# A helical minibinder against glutathione S-transferase

The target is a glutathione S-transferase from Pseudomonadota, possibly a single domain of it: MARIGAPPAARDDVVHAVHERIAFCWAHMDSRLSPGSYLLGDALTVLDLYVTVVSRFGPWRARFCEVAPRMAPVVRRVDNEPRLQAFWRERFALE

The starting binder has 64 residues and three helices: MFDEEDFIELFEAFEEAKEKGDVTILKKPLSRQVDKNTKDEEEKKELKEFFDELADLIKELFFS

Modelled complex:
Amino acid sequence: MARIGAPPAARDDVVHAVHERIAFCWAHMDSRLSPGSYLLGDALTVLDLYVTVVSRFGPWRARFCEVAPRMAPVVRRVDNEPRLQAFWRERFALE
Amino acid sequence: MFDEEDFIELFEAFEEAKEKGDVTILKKPLSRQVDKNTKDEEEKKELKEFFDELADLIKELFFS
Repeated sequence: MARIGAPPAARDDVVHAVHERIAFCWAHMDSRLSPGSYLLGDALTVLDLYVTVVSRFGPWRARFCEVAPRMAPVVRRVDNEPRLQAFWRERFALE
Repeated sequence: MFDEEDFIELFEAFEEAKEKGDVTILKKPLSRQVDKNTKDEEEKKELKEFFDELADLIKELFFS
């Protein structure tokens, strides 16, 4: 699926290296937390929102879920939280 | 449980960080949220360290 024109290849290498450092940070955090339904237990907090948003930036969500298996169900739960759906659409265009 | 004011504050800080290209401005709001939502002193310390390191790495992603 090539695009017309050549993309800048050097930027991709730098972004990939930074993404892997972030993935390592997520994996370390995941190993130290004991989440319940949410990161800090059974109550939804702003920290759950932050992690849910930021895990989409780097690494991509799929990589995050591979390296952070304890946090993965939390971010999926927050993605689908009915109370937050209008908020997601208004602020971040998530669907 | 759901505190809309805290969520609005975080999103406003996040928008400012994007506008200025500096995600490290999120460190203080996140530190306040860790203090507010965590009672265990060791967990507070670990979470603050994680979020501080994460903010530095995300800043590097934007400016690399």

The site is mostly helical and largely hydrophobic. Target Val46, Leu47 and Tyr50 lie at its centre. On one side, target Leu44, Leu49, Phe87, Arg91 and Phe92 meet the binder's N-terminus and first helix. On the other, a target helix running from Val15 to Arg32 lies along the binder's third helix. All structures and binding outcomes here come from computation, and none has been measured.

## The binder's aromatic contacts

Trial 1. Change binder Phe7 to Tyr and what you get is a predicted decline in binding. Phe7 sits in the first helix, against target Leu44, Thr45, Val46, Leu49 and Leu84. The variant cannot be placed reliably on the target, so its contacts are unknown. Plausibly, the added hydroxyl is hard to fit into these mostly nonpolar surroundings. Phe7 stays.

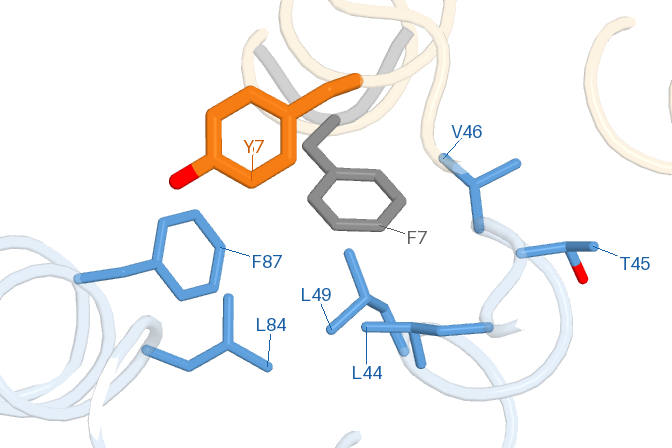
Binder Phe7 to Tyr near target Leu44, Val46 and Leu49, with the old side chain in gray, the new one in orange and target residues in blue. Only one of the repeated predictions is pictured each time, with dashes for its possible hydrogen bonds; the text follows the consensus of the predictions, so the two can differ.

Trial 2. When introduced together, binder Phe14 to Ser, Leu30 to Gln, Phe50 to Leu and Leu57 to Gln impair predicted binding. Originally, Phe14 touches target Val53 and Phe92, and Leu30 touches target Tyr50. On the third helix, Phe50 covers target His28, Met29 and Arg32, while Leu57 meets target Arg21 and Ile22. No dependable complex emerges. Losing nonpolar surface on all three helices is a likely cause, though no single change can be blamed. The starting design remains the best so far.

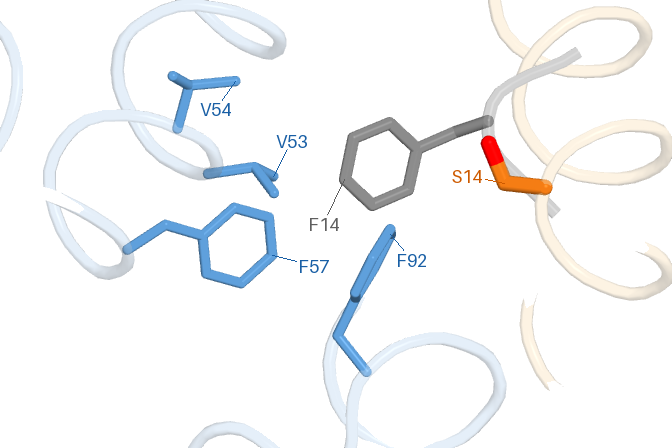
Binder Phe14 to Ser near target Val53 and Phe92, with the variant overlaid on the earlier design's pose.

## The third helix and its neighbour

Trial 3. The verdict on binder Glu49 to Ser is greatly improved predicted binding. Neither side chain at this third-helix position keeps in touch with the target. Elsewhere, binder Phe11 leaves target Phe92 and binder Leu54 leaves target Val54, so the contacts do not explain the gain. An indirect effect of removing a charge from this acidic binder is possible. Ser49 is carried forward.

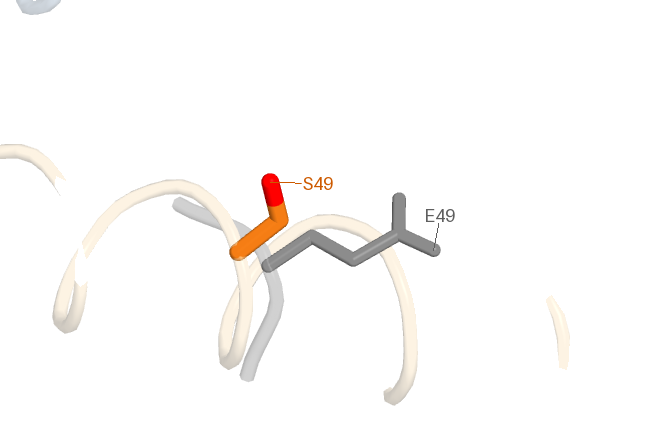
Binder Glu49 to Ser, with no target residue near enough to draw.

Trial 4. For binder Leu26 to Lys, Glu53 to Gln and Ile58 to Leu, the model expects binding to fall sharply. Leu26, in the second helix, rests against target Tyr50, while Glu53 touches target Cys25 and Ile58 touches target Val54. The variant's position on the target is too uncertain to read. A charge beside the tyrosine ring could be costly, but the other two changes may also contribute. All three are dropped.

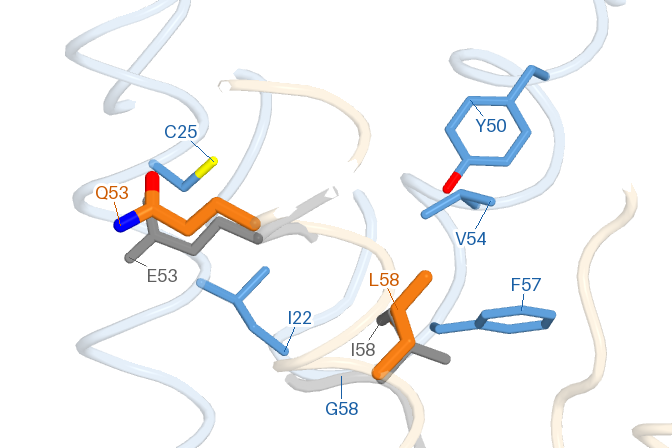
Binder Ile58 to Leu and Glu53 to Gln near target Cys25, Val54 and Phe57.

Trial 5. Once binder Leu26 to Ile and Glu60 to Asp are made, the predicted interaction is severely undermined. Again there is no trustworthy complex to inspect. Isoleucine branches closer to the backbone than leucine and may fit target Tyr50 differently. Aspartate is shorter than Glu60, which touches target Val18 and forms a salt bridge with target Arg21. Either change in shape could matter, and neither is kept.

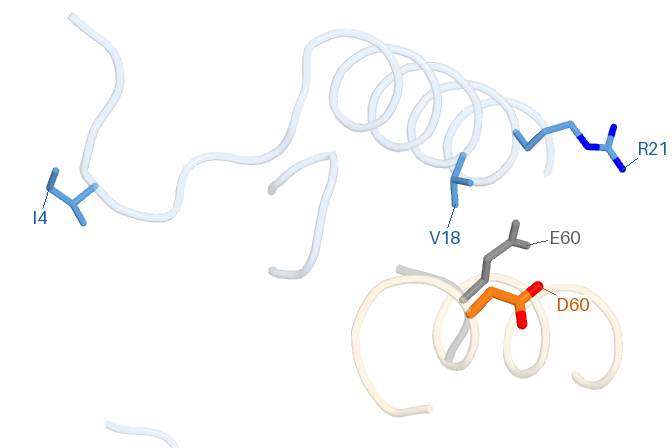
Binder Glu60 to Asp near target Val18 and Arg21.

## The patch around target Leu44

Trial 6. Change: binder Phe2 to Ile. Predicted effect on the binder's hold on the target: looser. In the N-terminal loop, both side chains touch target Leu44 and Arg83, and binder Phe11 even picks up target Trp88. These contacts do not account for the decline, although a broad ring may cover the patch better than isoleucine. Phe2 stays.

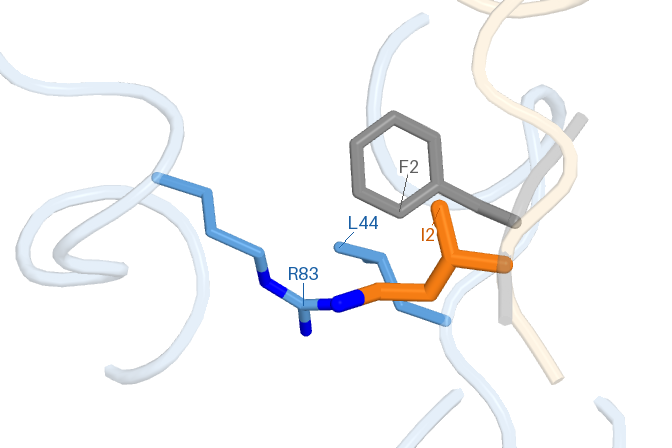
Binder Phe2 to Ile beside target Leu44 and Arg83.

Trial 7. Introduce binder Phe7 to Ala, Thr38 to Val and Leu54 to Ile, and you get an improvement in predicted binding. Ala7 gives up the ring's contacts around target Leu44 and Leu49 and touches target Phe87 instead. In the loop after the second helix, Val38 settles against target Leu40, which threonine only grazed; a methyl in place of a hydroxyl should suit that neighbour. Ile54 keeps target Cys25 and Trp26. Binder Phe2 loses target Arg83, and binder Glu15 loses its salt bridge with target Arg91.

The credit cannot be divided, but a ring at binder position 7 appears dispensable. All three changes enter the best design so far.

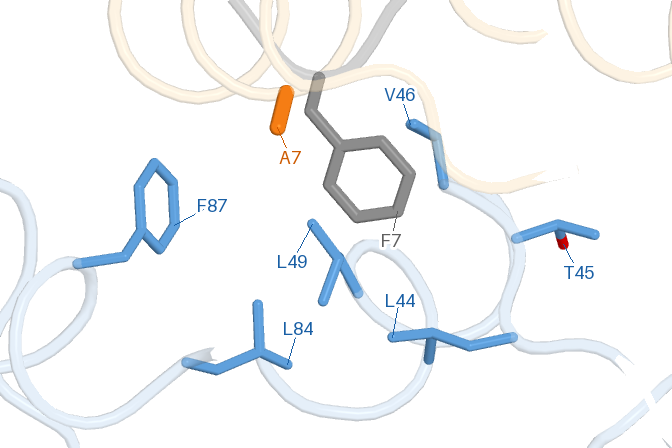
Binder Phe7 to Ala among target Leu44, Val46, Leu49 and Phe87.

## The stretch from target Val18 to Trp26

Trial 8. Made in this binder, Leu57 to Gly and Glu60 to Leu impair predicted binding. Leu57 lies against target Arg21 and Ile22, whereas glycine merely brushes target Val18 and Ile22. Leu60 keeps target Val18 but cannot form a salt bridge, and binder Glu53 pairs with target Arg21 instead. Binder Leu26 and Ile58 also lose target Tyr50 and Gly58, respectively. Glycine removes a side chain and tends to destabilize helices, making it a reasonable suspect. Both changes are discarded.

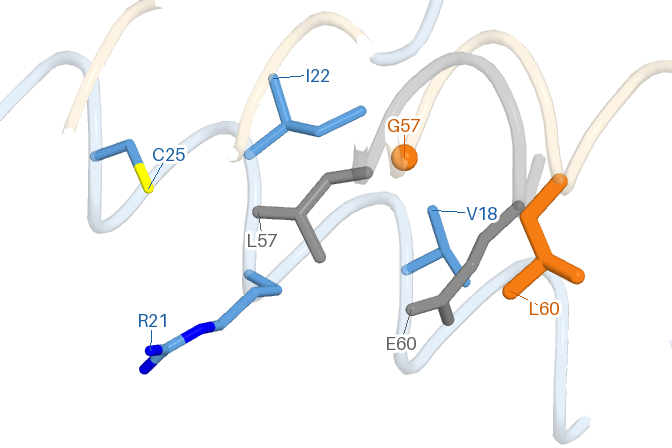
Binder Leu57 to Gly and Glu60 to Leu facing target Val18, Arg21 and Ile22.

Trial 9. The verdict on binder Ile54 to Met and Glu60 to Ile is essentially unchanged predicted binding. Met54 keeps target Trp26 and trades target Cys25 for Ile22. Ile60 still touches target Val18, without the salt bridge to target Arg21. Unless methionine compensates, that bridge is not essential, which points more strongly to Gly57 in the previous trial. The best design so far keeps Ile54 and Glu60.

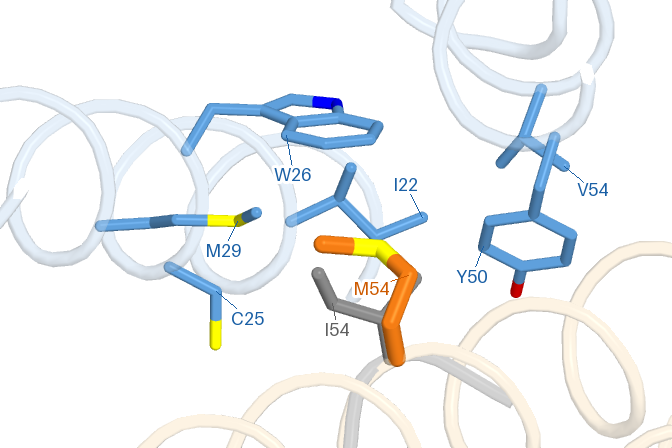
Binder Ile54 to Met near target Ile22, Cys25 and Trp26.

## Around the target's phenylalanines

Trial 10. For binder Phe11 to Glu, the model expects a steep fall in binding. Phe11 reaches from the first helix to target Phe87, Arg91 and Phe92. Glutamate might seem a natural partner for the arginine, yet the variant finds no convincing placement. This isolated change suggests that the patch needs a large nonpolar partner more than an opposite charge. Phe11 is retained.

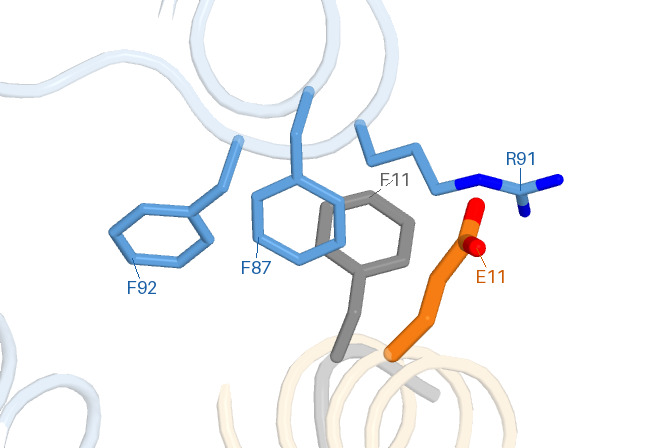
Binder Phe11 to Glu near target Phe87, Arg91 and Phe92, with the variant superimposed on the earlier design's pose.

Trial 11. Once binder Pro29 to Val is made, the predicted interaction is strengthened. Neither residue makes lasting contact with the target. Proline lacks the backbone NH that a helix uses for hydrogen bonding, so replacing it may let the second helix settle differently. Consistent with an indirect effect, binder Phe14 gains target Phe57 and binder Leu47 gains target Leu33, while binder Ile58 loses target Gly58. Val29 is carried forward.

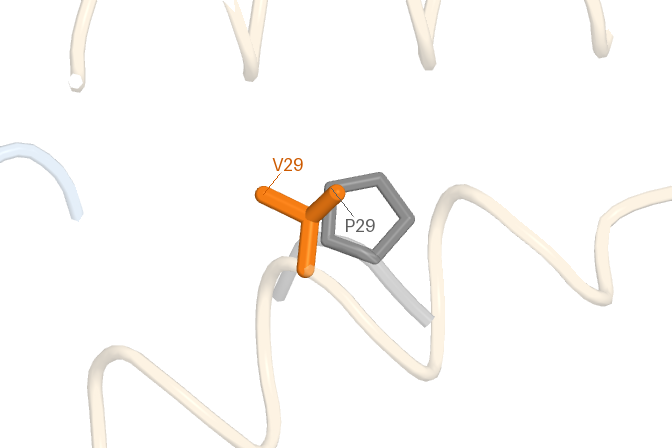
Binder Pro29 to Val, with no target residue within drawing range.

Trial 12. Changes: binder Leu61 to Arg and Phe62 to Tyr. Predicted effect on the binder's hold: tighter. Both lie at the end of the third helix. Arg61 keeps target Val18 and His19, exchanges target Ile22 for Val15, and adds a hydrogen bond to target His19. Tyr62 stays against target Phe57, and its hydroxyl can now bond to the backbone of target Gly58. Farther away, binder Phe11 gains target Leu49 and Val53 but loses Arg91, and binder Val34 leaves target Leu47.

Each new side chain adds a polar partner while retaining nonpolar contact, which may explain their joint benefit. Both are kept.

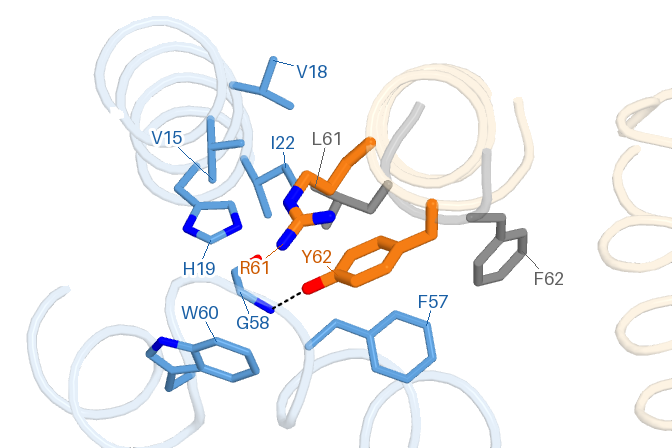
Binder Leu61 to Arg and Phe62 to Tyr near target Val15, His19, Phe57 and Gly58.

## From the N-terminal contacts to target Tyr50

Trial 13. Introduce binder Asp6 to Trp and Phe11 to Leu, and the result is a large decline in predicted binding. Asp6 hardly reaches target Val46, whereas tryptophan spreads over target Leu44, Thr45, Val46 and Leu49. Leu11 keeps target Phe87 and Phe92 and gains Arg91, but loses Leu49 and Val53. Binder Phe2 also loses its backbone hydrogen bond with target Leu44, and binder Ala7 leaves target Phe87. The bulky tryptophan may displace the N-terminus, or leucine may substitute poorly for the ring. Neither change is adopted.

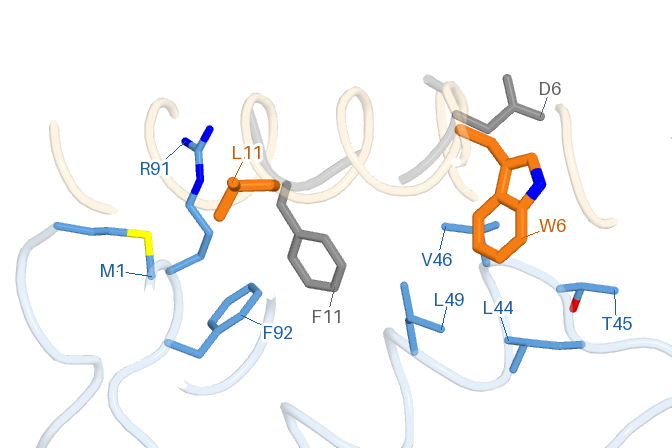
Binder Phe11 to Leu and Asp6 to Trp near target Leu44, Val46, Leu49 and Phe92.

Trial 14. Introduced together, binder Met1 to Ser, Ile8 to Gln, Ile25 to Val and Ala55 to Thr improve predicted binding. Ser1, like methionine, only skims the target near Leu44, and position 25 remains out of contact. Gln8 turns a nonpolar contact with target Arg91 into a hydrogen bond. Thr55 hydrogen-bonds to target Tyr50, which alanine scarcely reached. Nearby contacts shuffle, with binder Leu10 gaining target Leu49 and binder Phe14 trading target Phe57 for Val53. The new hydrogen bonds are plausible contributors, though neither is tested alone. All four changes are carried forward.

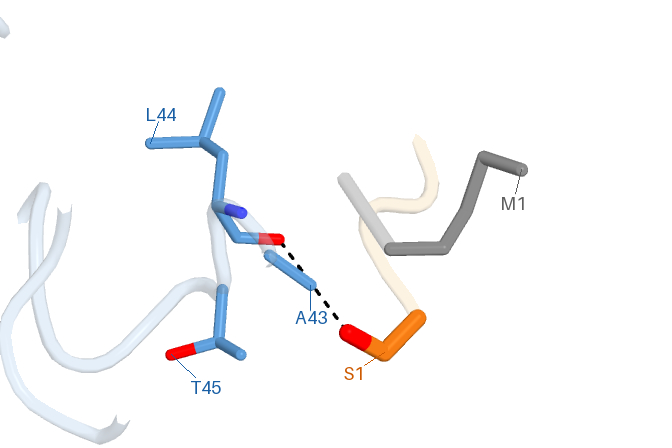
Binder Met1 to Ser beside target Ala43, Leu44 and Thr45.

Trial 15. The verdict on binder Ala7 to Arg and Ile54 to Tyr is greatly reduced predicted binding. Arg7 keeps target Phe87 and adds Leu49. Tyr54 retains target Cys25, Trp26 and Tyr50, reaches Ile22 and Val54, and hydrogen-bonds to target Trp26 and the backbone of target Val54. Binder Ile58, however, loses target Val54. Extra contacts need not mean a better fit: the ring may crowd its neighbours, or the arginine's charge may sit badly among nonpolar residues. Both changes are dropped.

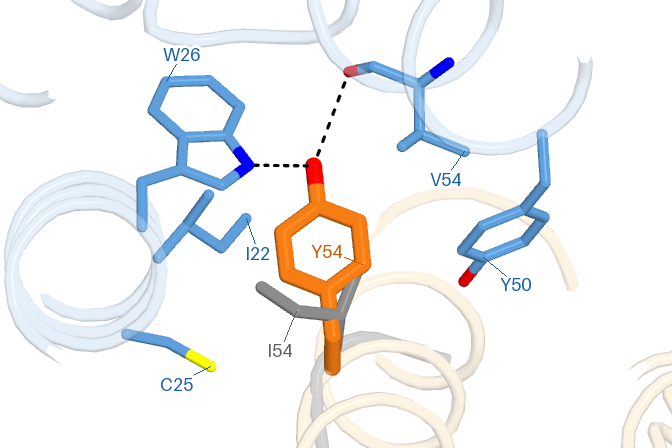
Binder Ile54 to Tyr among target Ile22, Cys25, Trp26, Tyr50 and Val54.

Trial 16. For binder Gln8 to Arg, Leu10 to His, Phe51 to Tyr and Ile54 to Leu, the model expects binding to hold about level. Arg8 replaces the hydrogen bond to target Arg91 with a nearby like charge. His10 keeps target Val46 and Tyr50 but loses Leu49. Tyr51 preserves the ring's contacts with target Met29, Leu47, Tyr50 and Val51 and adds a hydrogen bond to the backbone of target Leu47. Leu54 keeps isoleucine's partners and adds target Val54. Gains and losses may cancel, or each may be small. None of the changes is kept.

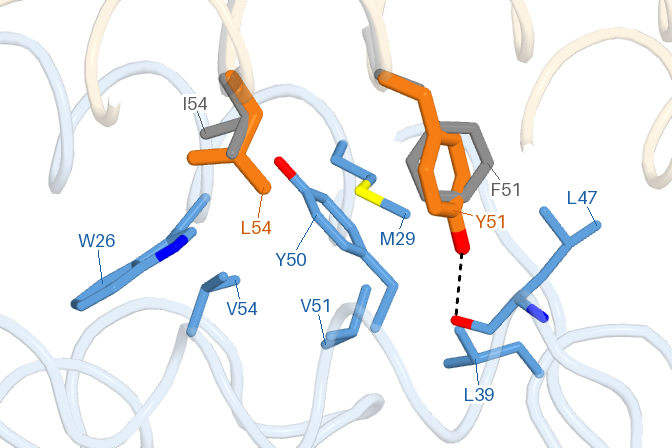
Binder Phe51 to Tyr and Ile54 to Leu near target Trp26, Met29, Leu47 and Tyr50.

## The whole interface

The best design overall comes from trial 14. It has a confidently modelled interface and is predicted to bind far better than the starting binder.

Its sequence is: SFDEEDAQELFEAFEEAKEKGDVTVLKKVLSRQVDKNVKDEEEKKELKSFFDEITDLIKERYFS

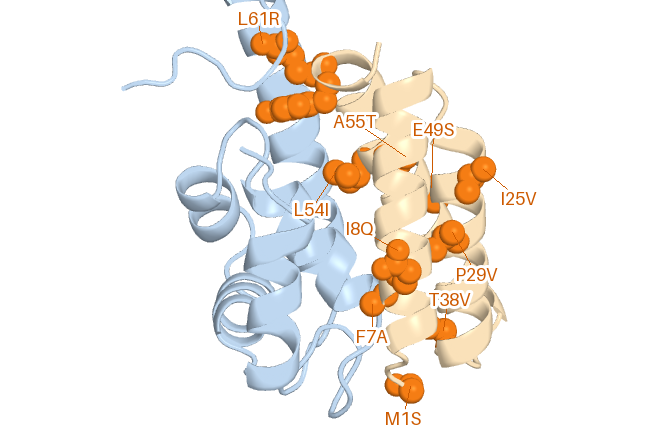
The final complex, with the target in pale blue, the binder in pale orange and side chains that differ from the start as orange spheres.

The predictions favor a nonpolar core around target Tyr50, supplied by binder Leu10, Phe14, Leu26, Leu30, Phe51 and Ile54. On one flank they favor binder Phe2 at target Leu44 and binder Phe11 at target Phe87 and Phe92, the clearest preferences because each is tested alone. On the other, the best design has binder Phe50 over target Met29 and binder Leu57 against target Ile22. Binder position 54 appears to accept a medium-sized aliphatic side chain, whether Ile, Leu or Met. Alanine suffices at position 7, and valine suits position 38 beside target Leu40.

Around this core, the favored designs combine polar side chains with specific partners. Binder Gln8 bonds to target Arg91, Thr55 to target Tyr50, and Tyr62 to the backbone of target Gly58. In the final model, binder Arg61 bonds to the backbone of target Pro8. Binder Glu46 and Glu60 pair with target Arg32 and Arg21, though the latter bridge seems replaceable. Away from the target, the predictions favor Ser over Glu at binder position 49 and Val over Pro at 29.

They disfavor Ile at binder position 2, Tyr at 7 and Glu at 11. With less certainty, because these changes come in groups, they also weigh against replacing binder Leu26, removing the nonpolar side chain at 57, putting Arg at 7, or adding bulky rings at 6 and 54.